# Side-chain replacements in a nanobody against Bradyrhizobium japonicum ID483

Target, the putative protein ID483 (AF322013): MPKKAVKLPNGAVWASQKDAEAHFREIRDKFPPRNKIGPGPEFEDLLALLTLYDINWPAEESKIGSGVSYFETRINRTNGGRTIGFWVVRSDGTSLDFSFIKAIAWASRQS

Starting nanobody: DVQLVESGGGLVQPGGSLRLSCAASESISGFPLMAWYRQGPGEQRELVAVISSSGNTAYADSVKGRFTISRDNAKNMVYLLMSNLRPEDTAVYYCNRLIASPWGQGTQVTVSS

Here is the predicted structure of the unmutated complex.
Amino acid sequence: MPKKAVKLPNGAVWASQKDAEAHFREIRDKFPPRNKIGPGPEFEDLLALLTLYDINWPAEESKIGSGVSYFETRINRTNGGRTIGFWVVRSDGTSLDFSFIKAIAWASRQS
Amino acid sequence: DVQLVESGGGLVQPGGSLRLSCAASESISGFPLMAWYRQGPGEQRELVAVISSSGNTAYADSVKGRFTISRDNAKNMVYLLMSNLRPEDTAVYYCNRLIASPWGQGTQVTVSS
Repeated sequence: MPKKAVKLPNGAVWASQKDAEAHFREIRDKFPPRNKIGPGPEFEDLLALLTLYDINWPAEESKIGSGVSYFETRINRTNGGRTIGFWVVRSDGTSLDFSFIKAIAWASRQS
Repeated sequence: DVQLVESGGGLVQPGGSLRLSCAASESISGFPLMAWYRQGPGEQRELVAVISSSGNTAYADSVKGRFTISRDNAKNMVYLLMSNLRPEDTAVYYCNRLIASPWGQGTQVTVSS
């Protein structure tokens, strides 16, 4: 099976899931926990990724919700380990985590 | 705050077509994404279509092939062309920029025989 390109609604394209994952991992590393990811190219890529959640899982709680204010990374401490994940902060002050791996897998199926 | 005004809704028979319009009070050329949502009776608001500033699009599976989102940056307009409408498309339709922005009043689409 040939590798499937990953395309986001904002026009961002990668030749493979691995390349797209590497891109978002670089964003995560650039913005350590408690640093806001505000307007700019990283924000636009994350926003586009988030629309895939709301489009593909409409029965789940909307990740966009009342509208995106900013993104950030947070430390998750579970099972004796430590991971860093993306969170969206909405205009009403609520926040949710999301997985870029899940969204990229869906985007590759749409390309 | 950007004001968004939806229009073009109405009563239509199954299989029919409608074109919804969204007029923005400010330039939309700098908005990376614009979207149409809908909310049926007793339902949560759901994302239907998105369009980027460069014209790239994505659609919910329930409307893919039947709906087309477009934008006219010069006129500050976003459109949703709906064809082959079904009763389950009955909803109030809203446009939004996905960033902390007020929601408009929406425009009612009713698909009924």

The target site combines a helical surface, running from Phe43 to Ile55, with the Pro9–Asn10 loop and an exposed stretch of backbone at Val68. Initially, the nanobody's Pro32, Leu33, Leu98, Ile99 and framework Leu47 rest on the helical surface, CDR2 covers the loop, and Leu98 and Ala100 form backbone hydrogen bonds with target Val68.

All structures and binding effects here are computed predictions, not measurements. Numbering is sequential along each chain, without an antibody scheme. Each mutant is built on and compared with the baseline, the best design so far.

## S52L, L98Y and A100V

With S52L, L98Y and A100V, the binder is predicted to bind far less tightly. No reliable pose emerges. All three replacements add bulk, two at residues that pair with target Val68, so crowding is a plausible cause.

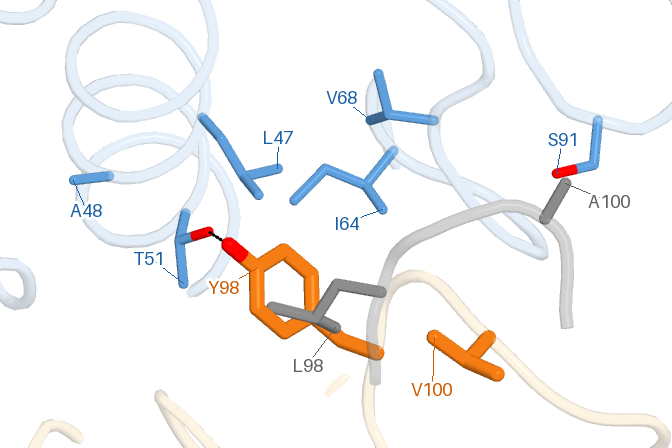
L98Y and A100V near target Leu47, Ile64 and Val68, with old side chains gray, new ones orange and target residues blue. These views use one predicted model apiece and draw its polar contacts as dashes; the text goes by what most predictions agree on, which may be fewer bonds.

## L33F and A58I

Swapped into the baseline, L33F and A58I leave predicted binding about the same. The binder's Phe33 keeps leucine's contacts and adds target Pro9, while Ile58 reaches beyond Pro9 to target Thr51 and Leu52. Binder Ser52 and Asn56 gain hydrogen bonds to the Pro9 backbone, but packing lost elsewhere may offset these gains. The baseline stays.

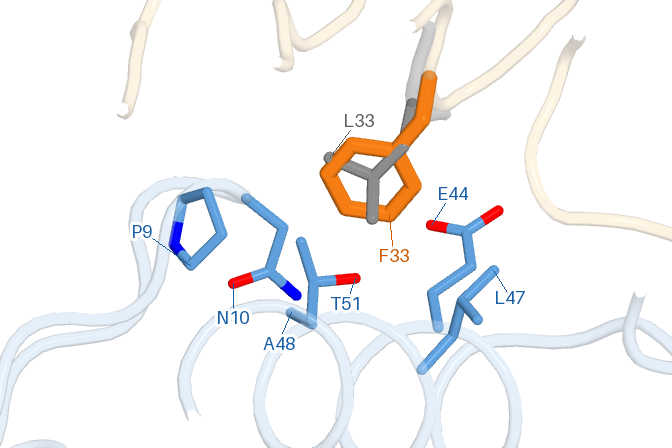
L33F among target Pro9, Asn10, Leu47 and Ala48.

## L33F, A58I and I99V

With L33F, A58I and I99V, the modeled binder holds the target more firmly, and all three are carried forward. Only I99V separates this mutant from the previous one, so it tips the balance in this context. Binder Val99 keeps target Phe43 but gives up target Leu47, while Ile58 also reaches target Ile55. The shorter side chain may let the binder settle better, though the contacts do not establish this.

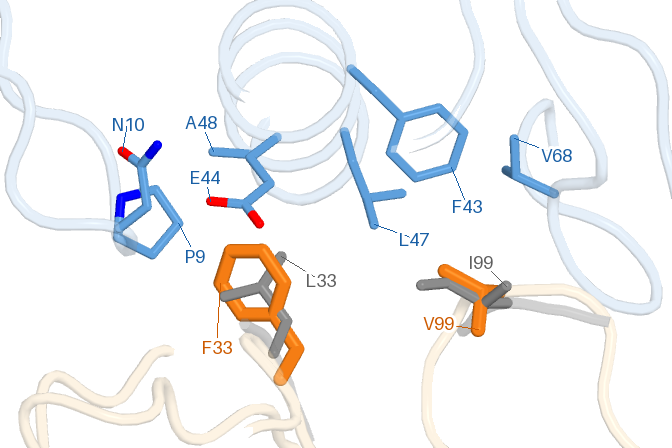
L33F and I99V near target Pro9, Phe43 and Leu47.

## P32Y, S54R and S101G

Together, P32Y, S54R and S101G are predicted to favor binding, and they enter the baseline. Where the binder's proline touched only target Glu44, Tyr32 also lies against Phe43 and hydrogen-bonds to the Gly40 backbone. Tyrosine suits such a spot by pairing a flat ring with a polar tip. Binder Arg54 only grazes the target and Gly101 makes no lasting contact, so Tyr32 is the likeliest contributor, although it is not tested alone.

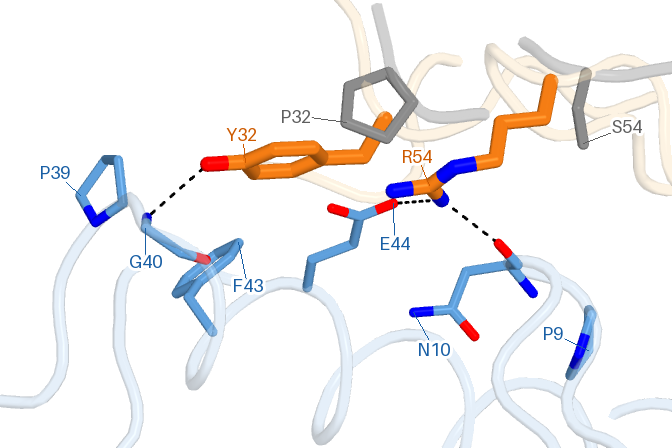
P32Y and S54R with target Asn10, Gly40, Phe43 and Glu44.

## Y32A, S53R and A100L

The mutant carrying Y32A, S53R and A100L is expected to bind more loosely than the baseline. Binder Arg53 gains a salt bridge to target Glu44, but Ala32 loses target Gly40 and Phe43. Binder Leu100 keeps its backbone bond while losing target Ser69. The new charge pair apparently cannot repay these losses.

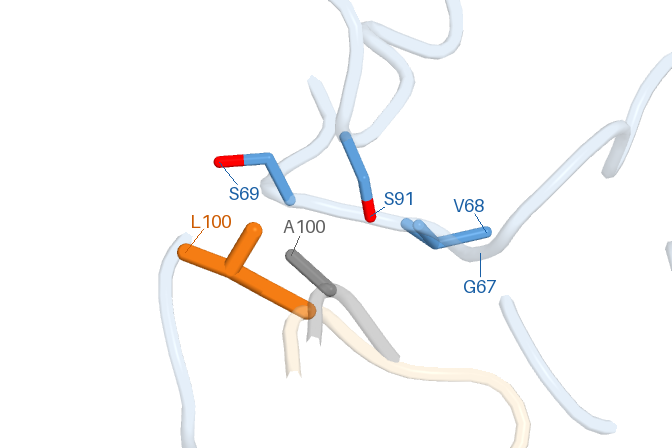
A100L beside target Val68, Ser69 and Ser91.

## Y32W, V50S and A100Y

With Y32W, V50S and A100Y, predicted binding is far weaker, and the binder has no dependable placement. Tryptophan lacks tyrosine's hydroxyl, serine removes a nonpolar group that met target Thr51, and a large ring takes alanine's place beside target Ser69 and Ser91. Any of these could be responsible.

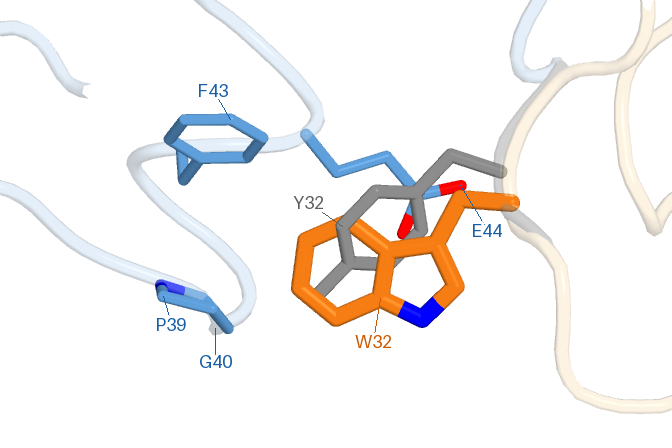
Y32W near target Gly40, Phe43 and Glu44.

## V50Q, V99S and A100N

Introduced together, V50Q, V99S and A100N severely impair predicted binding. The pose is too uncertain for contacts to be read. Each replacement turns a nonpolar contact residue polar, and burying polar groups without partners is generally costly.

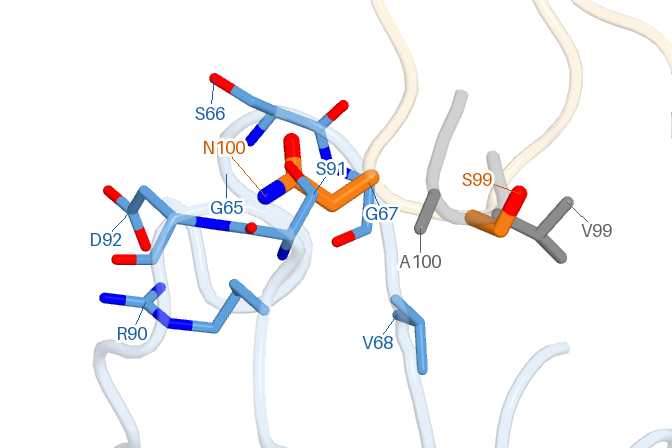
A100N and V99S overlaid on the baseline pose, near target Val68, Ser69 and Ser91.

## F33Y and Y59W

With F33Y and Y59W, the binder is modeled to hold the target much less firmly. Binder Tyr33 retains target Leu47 and Ala48 but loses Pro9 and Asn10, while position 59 stays marginal with either ring. The added hydroxyl may fit poorly between helix and loop, though an effect of Trp59 cannot be excluded.

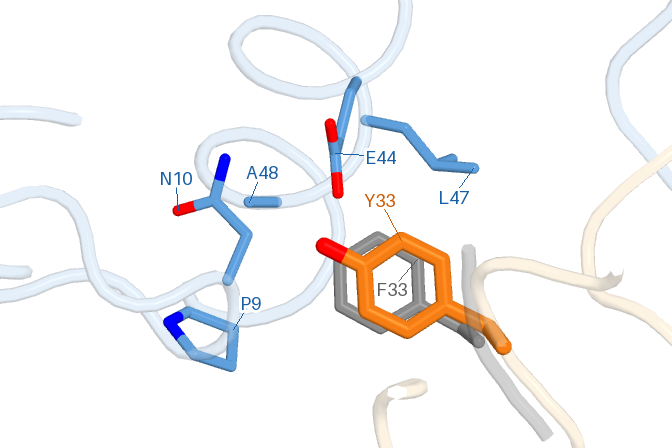
F33Y among target Pro9, Asn10, Leu47 and Ala48.

## S52R and A100Y

In the baseline, S52R and A100Y appear highly unfavorable to predicted binding. No trustworthy pose results. Both put large side chains where small residues, binder Ser52 and Ala100, bonded to the target backbone at Pro9 and Val68. Space is probably limited at one or both positions.

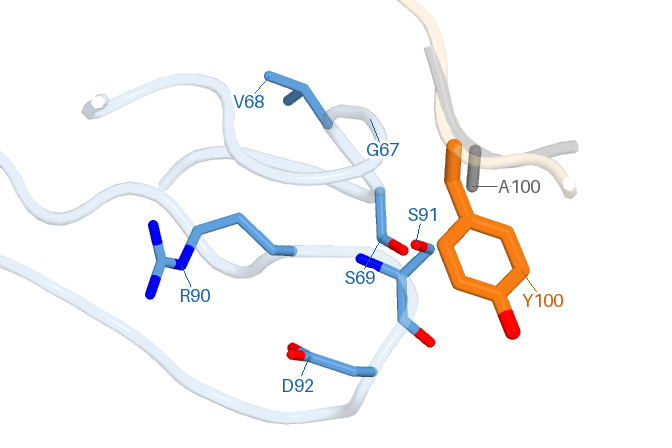
A100Y overlaid on the baseline pose, near target Val68, Ser69 and Ser91.

## G30S and S53K

The G30S and S53K mutant is predicted to bind more tightly and becomes the baseline. Neither new residue touches the target consistently, although the binder's framework Gln44 gains a hydrogen bond to the backbone of target Glu60. Lysine might benefit from the charge of nearby target Glu44, but the contacts do not clearly explain the gain.

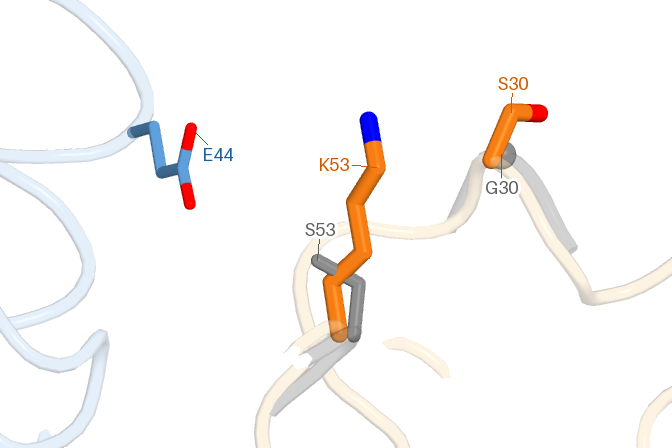
S53K and G30S with target Glu44.

## Y32P, F33L and N56R

With Y32P, F33L and N56R, the binder appears in the model to bind less tightly. Restoring the original CDR1 pair costs target Gly40 and Phe43 at binder position 32, and target Asn10 at position 33. Binder Arg56 now rests on target Pro9, which seems too little to make up for both rings.

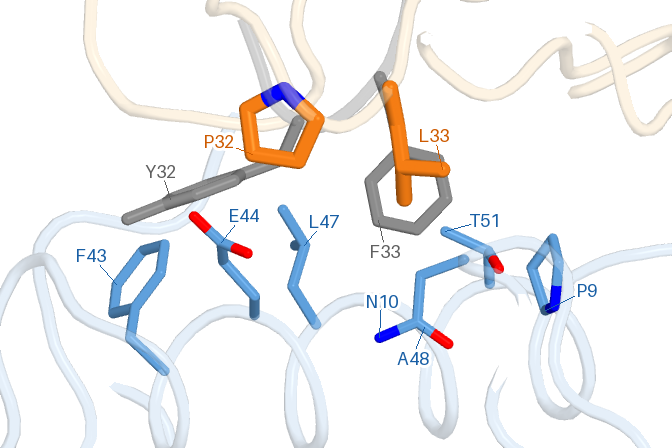
F33L and Y32P near target Asn10, Phe43, Glu44 and Leu47.

## Y32P, V99T and A100P

Placed in the baseline, Y32P, V99T and A100P reduce predicted binding. Binder Pro32 again reaches only target Glu44, while Thr99 preserves valine's contact with target Phe43. Binder Pro100 sits against target Val68 but loses the backbone hydrogen bond, as expected for a residue with no amide hydrogen to donate.

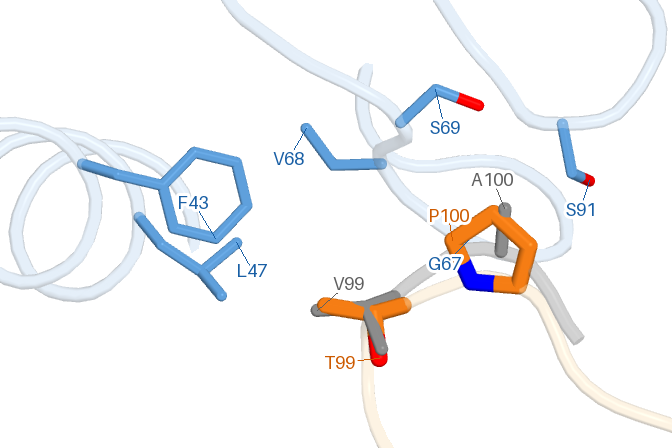
A100P and V99T near target Phe43, Val68 and Ser69.

## Y32N, F33W and S52V

With Y32N, F33W and S52V, the predicted hold on the target is less firm. Binder Asn32 and Trp33 both hydrogen-bond to target Glu44, and Trp33 keeps phenylalanine's partners. However, Asn32 loses target Gly40 and Phe43, and Val52, lacking a hydroxyl, merely touches target Pro9. New hydrogen bonds need not compensate for those they displace.

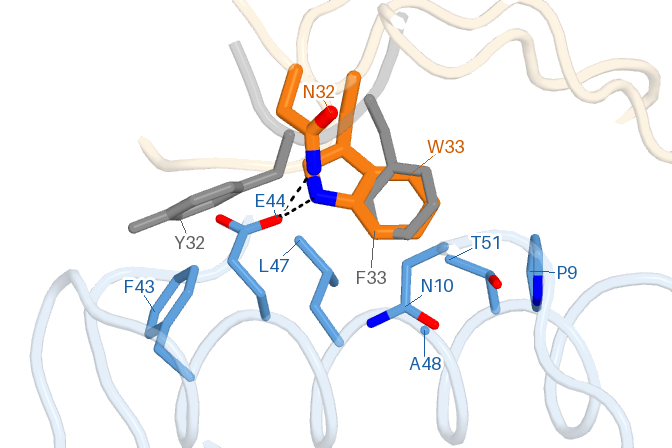
F33W and Y32N near target Pro9, Phe43 and Glu44.

## Y32S, S52T and I58L

The combination of Y32S, S52T and I58L is computed to be unfavorable to binding. Binder Ser32 trades tyrosine's contacts for a hydrogen bond to target Glu44, and Thr52 loses the bond to target Pro9 despite keeping a hydroxyl. Binder Leu58 exchanges Pro9 for target Leu52, and Phe33 also leaves the loop. Even conservative replacements may disturb this fit.

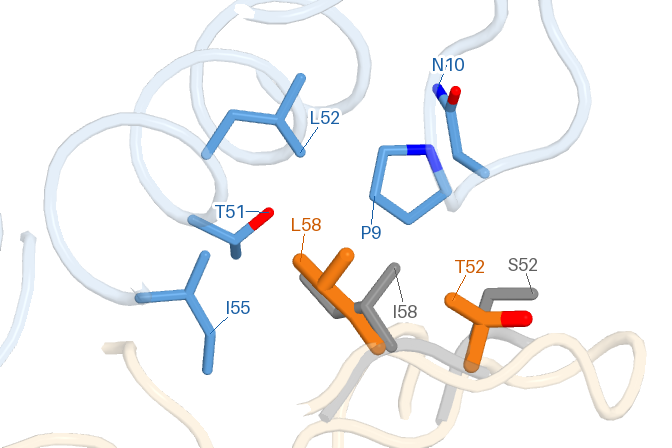
I58L and S52T near target Pro9, Thr51, Leu52 and Ile55.

## Y32Q, F33I and L98M

The mutant with Y32Q, F33I and L98M is expected to be much looser than the baseline. Binder Gln32 retains only target Glu44, and Ile33 only target Ala48. Binder Met98 keeps its backbone bond but shifts from target Leu47 to Thr51 and Ile64. Losing so much cover over the helical surface probably accounts for the drop.

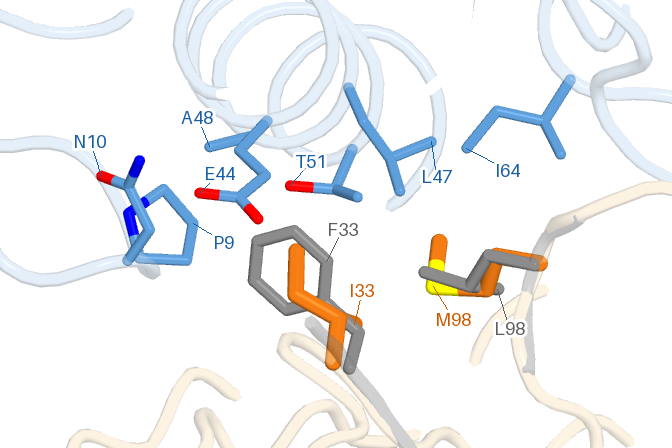
L98M and F33I near target Leu47, Ala48, Thr51 and Ile64.

## K53S, V99I and A100P

With K53S, V99I and A100P, the binder is predicted to bind less tightly. Binder position 53 remains out of steady contact, and Ile99 meets target Phe43 as valine did. Binder Pro100 again forfeits the bond to target Val68, this time with Tyr32 intact. That loss is a likely cause, though the two reversions may contribute.

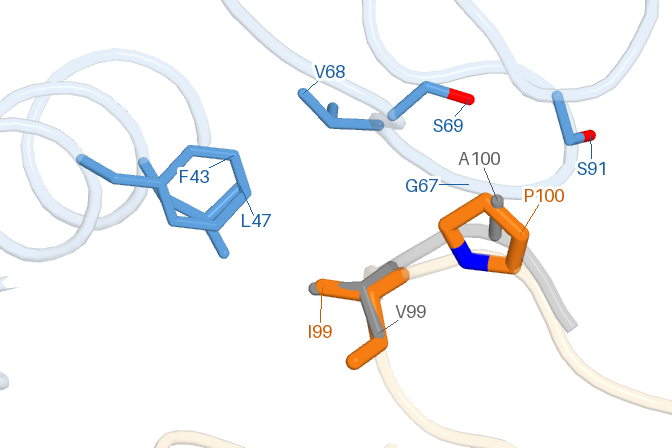
A100P and V99I near target Phe43, Val68 and Ser69.

## What the target wants

The best design carries G30S, P32Y, L33F, S53K, S54R, A58I, I99V and S101G. It has a confidently modeled interface and is predicted to bind far better than the starting nanobody.

Final sequence: DVQLVESGGGLVQPGGSLRLSCAASESISSFYFMAWYRQGPGEQRELVAVISKRGNTIYADSVKGRFTISRDNAKNMVYLLMSNLRPEDTAVYYCNRLVAGPWGQGTQVTVSS

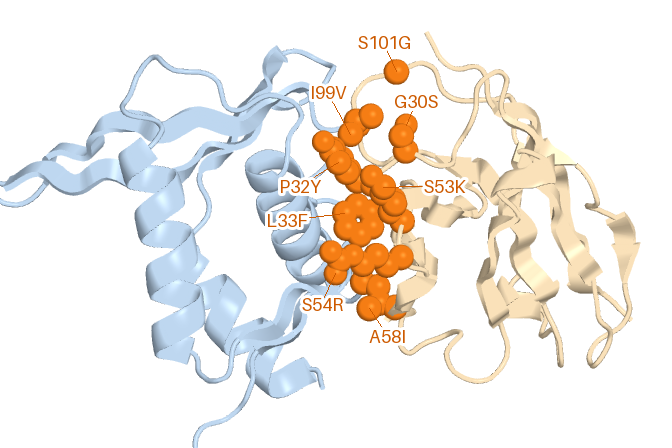
The final complex, with the target pale blue, the binder pale orange and side chains that differ from the start as orange spheres.

The predictions favor two aromatic residues in the binder's CDR1: Tyr32 to cover target Phe43 and Glu44 while bonding to Gly40, and Phe33 to span the Pro9 loop and target Leu47 and Ala48. In CDR2, they favor a small hydrogen-bond donor, Ser52, facing the Pro9 backbone, and nonpolar Ile58 against target Pro9, Thr51 and Ile55.

In CDR3, they favor Leu98 and a small Ala100 pairing with the backbone of target Val68, with compact Val99 against target Phe43. The binder's framework Gln44, Leu47, Ala60, Asp61 and Trp103 complete the interface, while the value of its peripheral replacements remains unclear.

The predictions argue against replacing binder Tyr32 or Phe33, enlarging Ser52, making Val50 polar, or putting proline or a larger residue at position 100. Because these replacements come in groups, each individual preference is an inference.